# Tuning an antibody Fv against a Hyphomicrobiales acylphosphatase

The binder covers a face of Hyphomicrobiales acylphosphatase where a helix lies beside β-strands, with aromatic and aliphatic side chains among charged ones. Nothing here is measured at the bench: all structures and outcomes are computed predictions.

Target: MSVDLFAFHVRITGKVQGVSYRAWTRDEAVQLGLTGWVRNEGDGSVSALIVGTSKSTSAMLERLWDGPSGSKVRAVDPQAIILDRALDGFVIADTV

Starting Fv: VH: EVQLVESGGGLVQPGGSLRLSCAASGFTGTFNIIDWVRQAPGKGLEWVADVIIVLDLPIYNQRFKGRFTLSVDRSKNTLYLQMNSLRAEDTAVYYCARLNFTRRSLDYWGQGTLVTVSS VL: DIQMTQSPSSLSASVGDRVTITCKASQDINSYVAWYQQKPGKAPKLLIYSTDDLETGVPSRFSGSGSGTDFTLTISSLQPEDFATYYCQQRKNYPVTFGQGTKVEIK

Modelled complex:
């Protein structure tokens, strides 16, 4: 957190709902020291915000392709964004 | 439209150095990855390295450990491949190519630049 | 490292023939396979991504199939412009690796 932070909005498609993908994502993000959130979308996709160092965000983007047993990730589509403050923790968020 | 143009190839003696450039334009979005791929004459394709541009984070094929360094000049939208301690087996056409991360595939390629390592 | 082994290394075929090229990974790569076409003196061109998805502008005579470790590129009716070398590629794990190539020649 004392160095440059990078933020990505990520859309994940495939068989990613109803397979514990969000819980898996939170656990992986916590292991990497990331902050942000993950949520299901109404169209069957999963969205996430990941915030952290260059290495931790890059590692997370690769891990999102794996997913938990029972998932089938078809695509991981990240977009870099500007975030002007740090976030606390990594949470599973409600669909908005 | 996406365009990639390599330059800087040429003839170099064994043990020498050469810096290749990849000028990139037409990218959309804020997450872009560029690969370097090489092809020795009459041979197949070999992945050299990639870089996540926004992160300035290169990843290398370990076969080139310590000899090749990738860097990014974001102000010029240009990537550089610094090749040191060159050997005859490094003779190849060097391509830069854009990775479509969502499709895990190289969808735009430059025309390549030839590096010849010979006495 | 994941090794990608293509078969055959070369083949001869006539216009109109059905051509099949296989690619075997040394370990499970899920569906993270792309296929490229390369003509002499040219850069490779993406044909298929994610095992079976056609890149924009690629003719429907090209198709891909497979899963896990075994993958296939098929050209249903070979055309004169299809004589080229074809490469498979995995991008599940670093280092990224390509098959050794399959040269399709006119008979």
């Amino acid at each position: 957190m004392s160095v440059d932070l990078f933020a990505f909005h990520v859309r994940i498609t495939g068989k990613v709902q109803g397979v514990s993908y969000r819980a898996w994502t939170r656990d992986e993000a916590v292991q990497l020291g990331l902050t942000g959130w993950v949520r299901n979308e109404g169209d069957g996709s999963v969205s996430a915000l990941i915030v952290g160092t260059s290495k931790s965000t890059s590692a997370m983007l690769e891990r999102l392709w794996d997913g938990p047993s029972g998932s089938k990730v078809r695509a991981v589509d990240p977009q870099a964004i500007i975030l002007d403050r740090a976030l606390d923790g990594f949470v599973i968020a409600d669909t908005v | 439209e996406v365009q990639l143009v390599e330059s800087g190839g040429g003839l170099v003696q064994p043990g020498g150095s050469l810096r290749l450039s990849c000028a990139a334009s037409g990218f959309t979005g804020t997450f872009n990855i560029i690969d370097w791929v090489r092809q020795a004459p009459g041979k197949g394709l070999e992945w050299v390295a990639d870089v996540i541009i926004v992160l300035d984070l290169p990843i290398y094929n370990q076969r080139f450990k310590g000899r090749f360094t990738l860097s990014v000049d974001r102000s010029k939208n240009t990537l550089y491949l610094q090749m040191n301690s060159l050997r005859a087996e490094d003779t190849a056409v060097y391509y830069c190519a854009r990775l479509n991360f969502t499709r895990r595939s190289l969808d735009y390629w430059g025309q390549g630049t030839l590096v010849t390592v010979s006495s | 490292d994941i090794q990608m082994t293509q078969s055959p290394s070369s083949l001869s075929a006539s216009v109109g023939d059905r051509v099949t090229i296989t690619c075997k990974a040394s370990q499970d790569i899920n569906s993270y396979v792309a296929w490229y076409q390369q003509k002499p003196g040219k850069a490779p061109k993406l044909l298929i991504y994610s095992t079976d998805d056609l890149e924009t502008g690629v003719p429907s005579r090209f198709s891909g199939s497979g899963s896990g470790t075994d993958f296939t590129l098929t050209i249903s009716s070979l055309q004169p412009e299809d004589f080229a070398t074809y490469y498979c590629q995995q991008r599940k794990n670093y280092p990224v690796t390509f098959g050794q190539g399959t040269k399709v020649e006119i008979k």

Numbering runs sequentially along each chain, not by an antibody scheme. Binder residues are marked heavy or light, and unmarked residues belong to the target. Each round is compared with the parent sequence, the best design up to then, and only improvements are carried forward.

## Round 1

The changes are heavy p.Phe31Thr + p.Leu57Thr + p.Phe101Trp and light p.Tyr32Thr. Heavy Phe31 rests against Phe8, Leu61 and Pro78, heavy Leu57 against Lys55, and heavy Phe101 against Leu61, Trp65, Val76 and Pro78. Light Tyr32 touches Trp65 and hydrogen-bonds to its backbone.

Predicted affinity is far lower, and no reliable complex emerges. Altering three aromatic contacts together may disrupt the hydrophobic core, but no single change can be blamed.

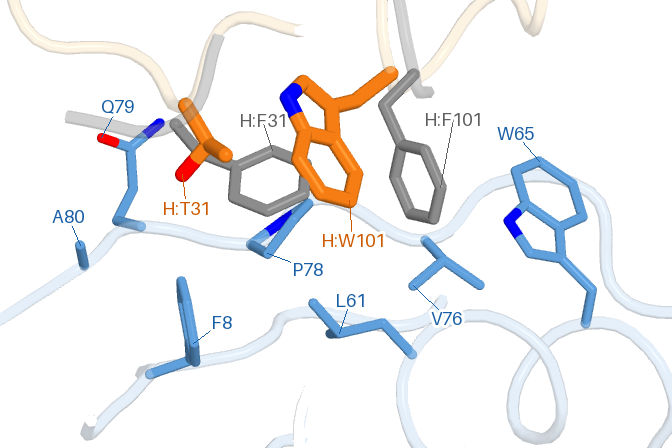
Heavy p.Phe101Trp + p.Phe31Thr overlaid on the parent pose near Phe8, Leu61 and Trp65, with old side chains gray, new ones orange and target residues blue. In every panel, a dashed line is a polar contact in that particular model; the text counts only contacts that most of the models share.

## Round 2

Heavy p.Leu57Glu replaces a CDR-H2 leucine whose only partner is Lys55.

The change is expected to enhance affinity greatly and enters the parent sequence. Heavy Glu57 hydrogen-bonds to Ser54 and lies against Ser54, Lys55 and Ser58, although heavy Thr30 loses its hydrogen bonds to Gln79 and Ala80. A carboxylate probably suits this polar, lysine-bearing stretch of helix better than a hydrocarbon does.

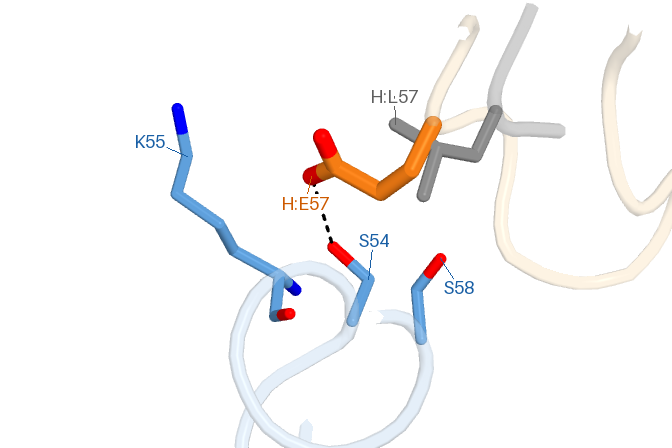
Heavy p.Leu57Glu beside Ser54, Lys55 and Ser58.

## Round 3

Heavy p.Leu55Phe enlarges a CDR-H2 residue seated among Phe6, Phe8, Ser54 and Ser58.

This is predicted to be harmful. The ring keeps the same partners and heavy Thr30 regains its hydrogen bonds, but heavy Glu57 stops packing against Ser54 and Lys55, and light Tyr32 loses a hydrogen bond to the Val73 backbone. The extra bulk may shift neighboring contacts.

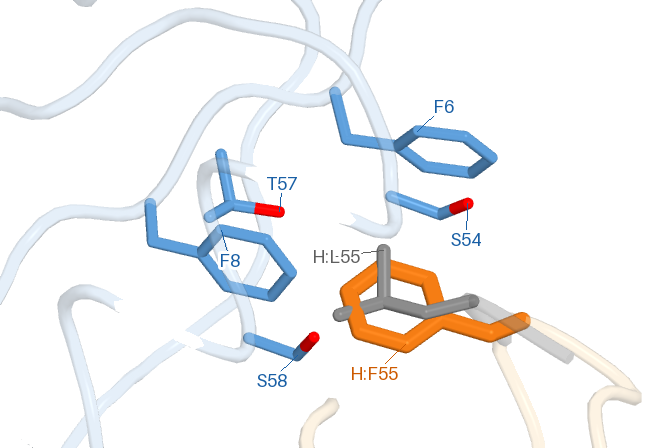
Heavy p.Leu55Phe with Phe6, Phe8, Ser54 and Ser58.

## Round 4

Heavy p.Phe31His + p.Thr102Asp accompany light p.Tyr32Ile + p.Tyr94Phe. Heavy Phe31 occupies the patch around Phe8, while heavy Thr102 hydrogen-bonds to Asp77 and the Val76 backbone. Light Tyr32 contacts Trp65 and Val73, and light Tyr94 hydrogen-bonds to Glu62.

The set is expected to reduce affinity sharply, and the pose becomes uncertain. Removing both tyrosine hydroxyls and putting an acid near Asp77 are plausible causes.

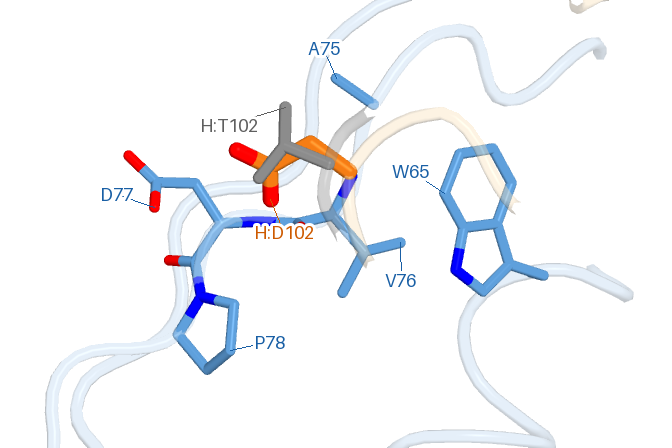
Heavy p.Thr102Asp near Val76 and Asp77.

## Round 5

Heavy p.Leu55Ala shortens the side chain lying between Phe6, Phe8, Ser54 and Ser58.

Predicted affinity is much lower. Alanine reaches only Phe6, which suggests that this hollow needs a sizeable side chain to fill it.

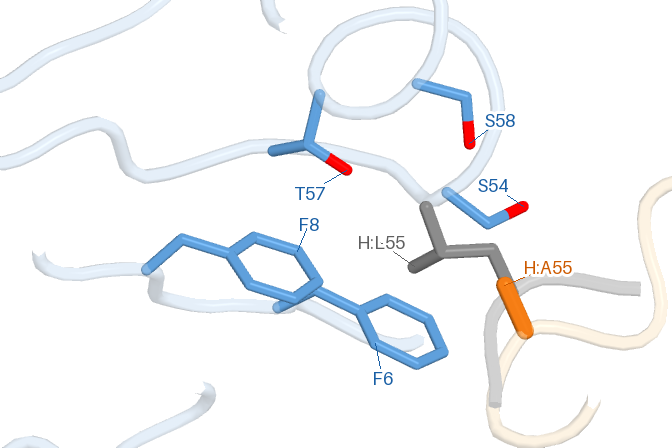
Heavy p.Leu55Ala facing Phe6, Phe8, Ser54 and Ser58.

## Round 6

This round combines heavy p.Phe101Val + p.Thr102Ile + p.Arg104Ile with light p.Tyr94Glu. In CDR-H3, heavy Phe101 fills the patch by Trp65, heavy Thr102 bonds to Val76 and Asp77, and heavy Arg104 rests on Trp65 while forming a salt bridge with Glu62. Light Tyr94 also binds Glu62.

The combination is predicted to be very harmful, with no dependable pose. Glu62 would lose a positive partner and gain a negative neighbor, one of several possible penalties.

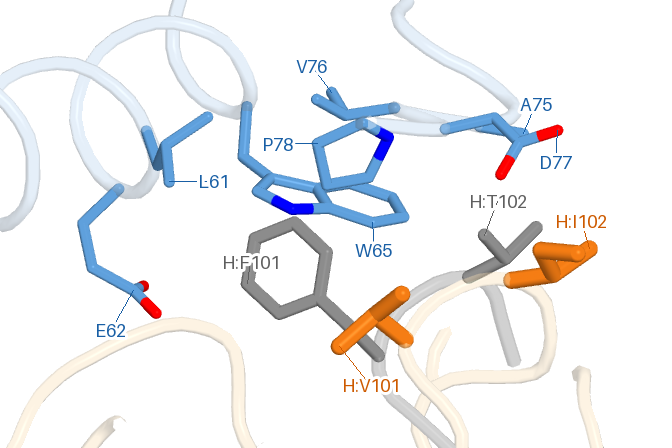
Heavy p.Phe101Val + p.Thr102Ile overlaid on the parent pose near Leu61, Trp65 and Val76.

## Round 7

Heavy p.Phe31Trp swaps the CDR-H1 ring that meets Phe8, Leu61 and Pro78.

A large drop in affinity is predicted, and the Fv cannot be placed confidently. The indole is probably too big for the space that phenylalanine fills.

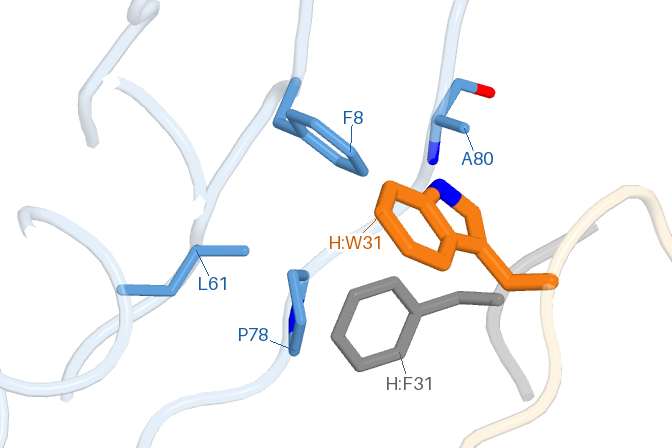
Heavy p.Phe31Trp overlaid on the parent pose by Phe8, Leu61 and Pro78.

## Round 8

Heavy p.Thr102Ser removes a methyl group from the residue that hydrogen-bonds to Asp77 and the Val76 backbone.

The change is predicted to be helpful and joins the parent sequence. Serine makes the same two bonds, so the contacts do not explain the gain. A smaller side chain may simply sit more easily against the strand.

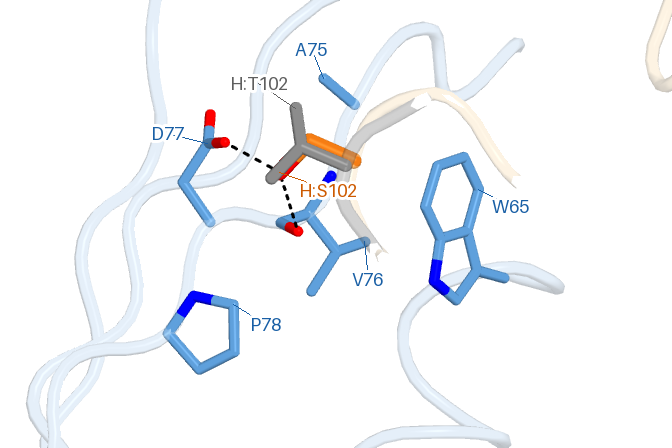
Heavy p.Thr102Ser alongside Val76 and Asp77.

## Round 9

Heavy p.Val54Ile + p.Leu55Phe come with light p.Arg91Phe + p.Lys92Arg. Heavy Val54 touches Phe8, and heavy Leu55 fills the adjacent hollow. Light Arg91 has no lasting target contact, and light Lys92 only grazes Asp66.

Predicted affinity is higher, and all four changes pass into the parent sequence. Heavy Ile54 reaches Phe6 as well as Phe8, heavy Phe55 keeps leucine's partners, and light Phe91 makes no steady contact. Light Arg92 forms a salt bridge with Asp66, while light Ser50 and light Asp52 engage Arg74. Heavy Ile52 and heavy Glu57 lose packing against the helix. The new charge pairs and wider hydrophobic coverage may outweigh that loss, though their shares are unknown.

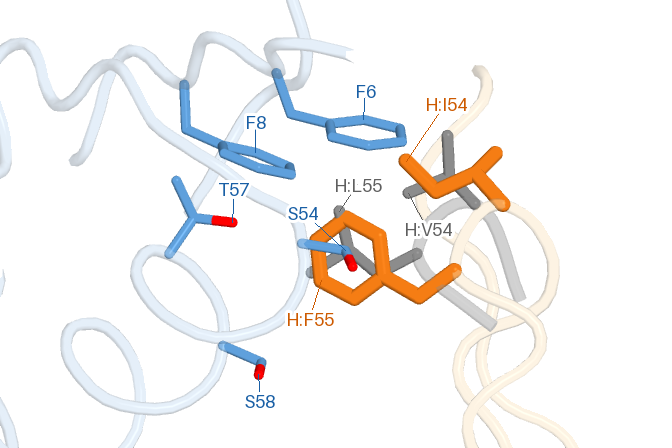
Heavy p.Leu55Phe + p.Val54Ile with Phe6, Phe8 and Ser58.

## Round 10

The changes are heavy p.Phe55Met + p.Ser102Gln + p.Arg104Ala and light p.Arg92Asp. Heavy Phe55 sits by Phe6 and Phe8, and heavy Ser102 now rests against Asp77. Heavy Arg104 and light Arg92 pair with Glu62 and Asp66, respectively.

These are expected to reduce affinity severely, and no trustworthy pose results. Removing both arginines from the acidic helix face, one in favor of an acid, may contribute.

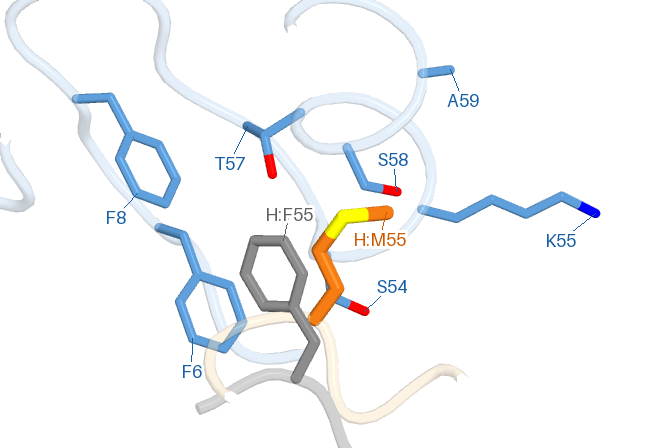
Heavy p.Phe55Met overlaid on the parent pose near Phe6, Phe8 and Ser58.

## Round 11

Heavy p.Phe31Val + p.Phe101Ile + p.Ser102Lys join light p.Ser31Trp. The two heavy-chain phenylalanines share Leu61 and Pro78, heavy Ser102 touches Asp77, and light Ser31 just brushes Arg74.

Predicted affinity falls steeply, and the placement is unresolved. Branched aliphatic residues may underfill the central patch, while lysine and tryptophan may crowd its edges.

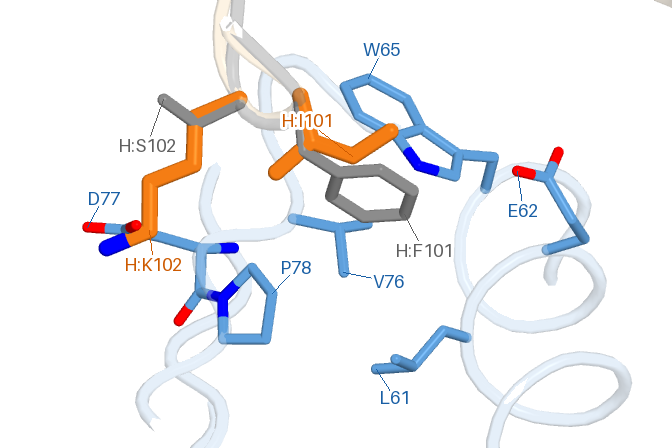
Heavy p.Phe101Ile + p.Ser102Lys overlaid on the parent pose near Trp65, Val76 and Asp77.

## Round 12

Heavy p.Ser102Phe puts a ring where serine lies against Asp77.

It is predicted to be strongly harmful, leaving no convincing complex. There is probably little room beside this strand, and phenylalanine offers its polar groups no partner.

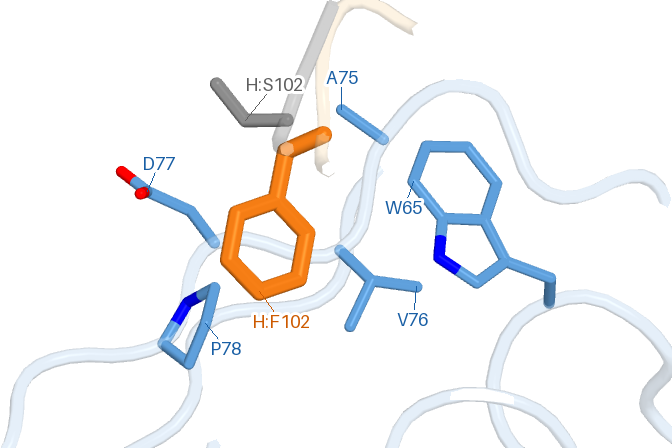
Heavy p.Ser102Phe overlaid on the parent pose by Val76 and Asp77.

## Round 13

Light p.Asn30Ile replaces a CDR-L1 residue in contact with Lys72.

Predicted affinity is lower. Isoleucine makes no stable contact, and light Ser50 loses its hydrogen bond to Arg74. This charged loop seems to prefer a polar neighbor.

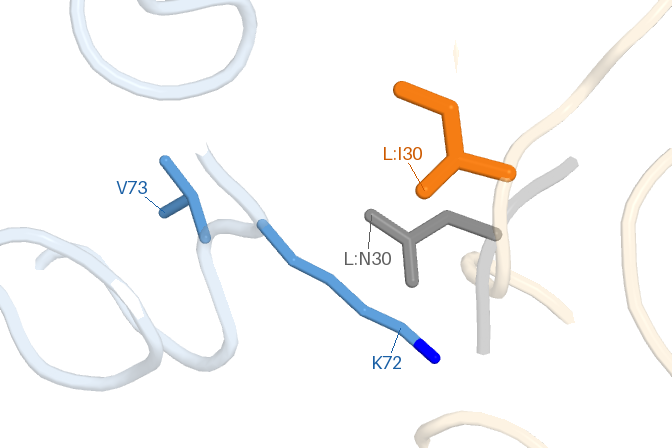
Light p.Asn30Ile near Lys72 and Val73.

## Round 14

Heavy p.Ser102Gly is tried with light p.Asn30Val + p.Tyr32Ser + p.Arg92Pro. Heavy Ser102 touches Asp77, light Asn30 meets Lys72, light Tyr32 contacts Trp65 and Val73, and light Arg92 pairs with Asp66.

Together they are expected to reduce affinity greatly. Heavy Gly102 forms a backbone-to-backbone hydrogen bond with Val76, and heavy Thr30 bonds to Gln79. However, all three new light-chain residues lack steady contacts, and light Ser50 releases Arg74. The diminished light-chain footprint probably dominates.

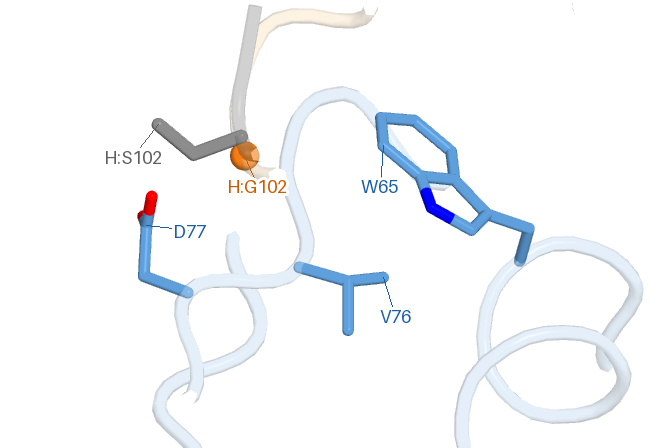
Heavy p.Ser102Gly next to Val76 and Asp77.

## Round 15

Heavy p.Phe55Lys introduces a charge where the ring meets Phe6, Phe8, Ser54 and Ser58.

The change is predicted to be harmful. Lysine still touches both phenylalanines and hydrogen-bonds to Thr57, Ser58 and the Ser54 backbone. Meanwhile heavy Ile54 loses Phe6, light Asn30 loses Lys72, and light Ser50 loses Arg74. The new bonds may not repay the cost of partly burying a charge.

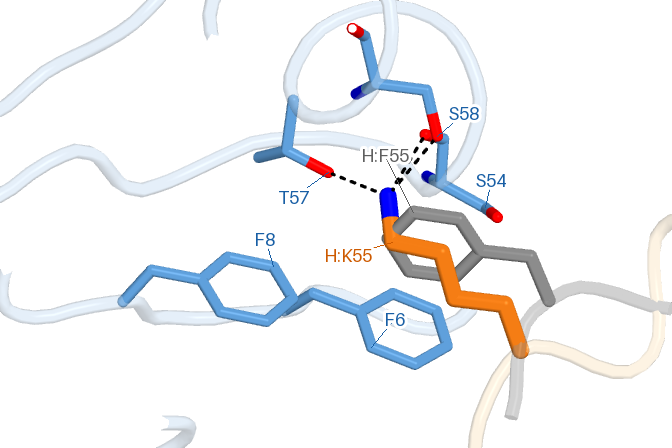
Heavy p.Phe55Lys among Phe6, Phe8, Thr57 and Ser58.

## Round 16

Heavy p.Phe55Leu restores the original residue to the hollow by Phe6 and Phe8.

This is predicted to be harmless but no improvement, so the parent sequence stands. Leucine keeps all four partners. Heavy Glu57 regains its packing and forms a salt bridge with Lys55, while light Ser50 loses its bond to Arg74. The tie suggests that round 9's gain came from the other changes.

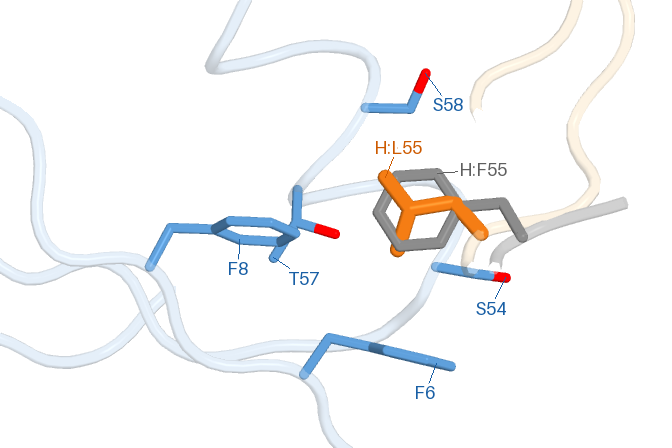
Heavy p.Phe55Leu with Phe6, Phe8, Ser54 and Ser58.

## Round 17

Heavy p.Ser102Asp adds a carboxylate at the position touching Asp77.

Predicted affinity is far lower, with no well-defined pose. Repulsion between the two aspartates is the likely reason.

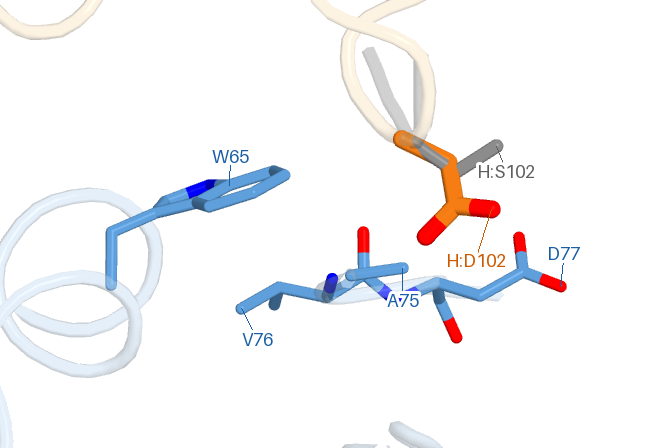
Heavy p.Ser102Asp overlaid on the parent pose near Val76 and Asp77.

## Round 18

Heavy p.Ile54Leu + p.Ser102Asp are combined with light p.Ser31Asn + p.Arg92Gly. Heavy Ile54 covers Phe6 and Phe8, heavy Ser102 meets Asp77, light Ser31 skims Arg74, and light Arg92 pairs with Asp66.

The set is predicted to be highly harmful, and the pose is again unreliable. Heavy Asp102 could account for this alone, as round 17 shows, so little is learned about the others.

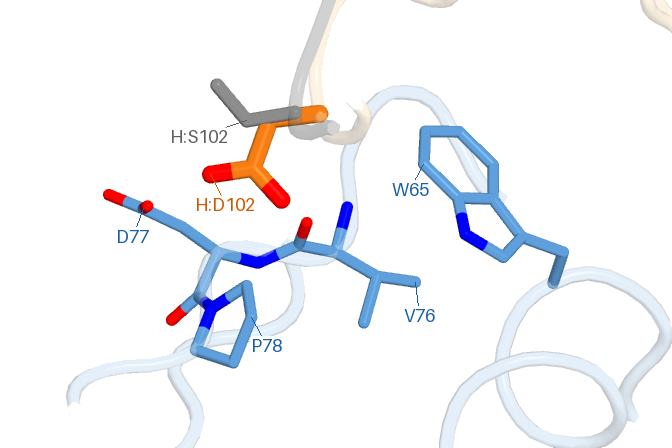
Heavy p.Ser102Asp overlaid on the parent pose by Trp65, Val76 and Asp77.

## What the target favors

The best design comes from round 9 and carries heavy p.Val54Ile + p.Leu55Phe + p.Leu57Glu + p.Thr102Ser and light p.Arg91Phe + p.Lys92Arg. Its predicted affinity is far higher than the starting Fv's, and its interface is modelled with confidence.

Final Fv: VH: EVQLVESGGGLVQPGGSLRLSCAASGFTGTFNIIDWVRQAPGKGLEWVADVIIIFDEPIYNQRFKGRFTLSVDRSKNTLYLQMNSLRAEDTAVYYCARLNFSRRSLDYWGQGTLVTVSS VL: DIQMTQSPSSLSASVGDRVTITCKASQDINSYVAWYQQKPGKAPKLLIYSTDDLETGVPSRFSGSGSGTDFTLTISSLQPEDFATYYCQQFRNYPVTFGQGTKVEIK

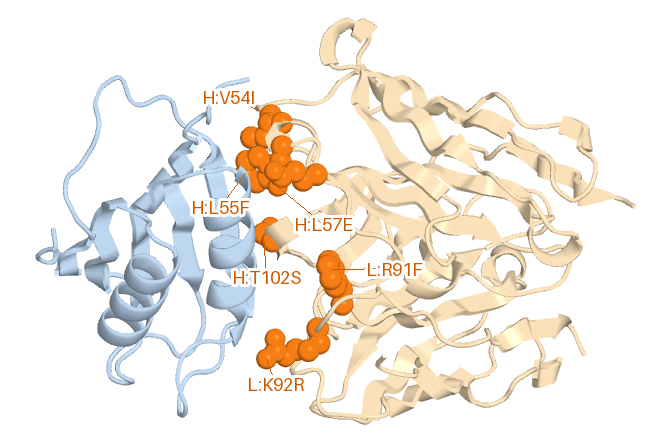
The final complex, with the target pale blue, the binder pale orange and changed side chains as orange spheres.

The predictions favor a hydrophobic core: phenylalanines at heavy 31 and 101 over Phe8, Leu61, Trp65 and Pro78, with heavy Ile54 and leucine or phenylalanine at heavy 55 against Phe6 and Phe8. Heavy 102 suits a small, uncharged residue, serine above threonine.

Around that core, the favored design matches polarity and charge. Heavy Glu57 meets Ser54, heavy Arg104 pairs with Glu62, light Arg92 with Asp66, and light Asp52 and Asp53 with Arg74. Light Asn30 lies by Lys72, and light Tyr32 spans Trp65 and Val73. Of these positions, only heavy 57 and light 30 are tested alone.

The predictions argue against tryptophan at heavy 31, alanine or lysine at heavy 55, a ring or an acid at heavy 102, isoleucine at light 30, and stripping several aromatic contacts or salt bridges at once.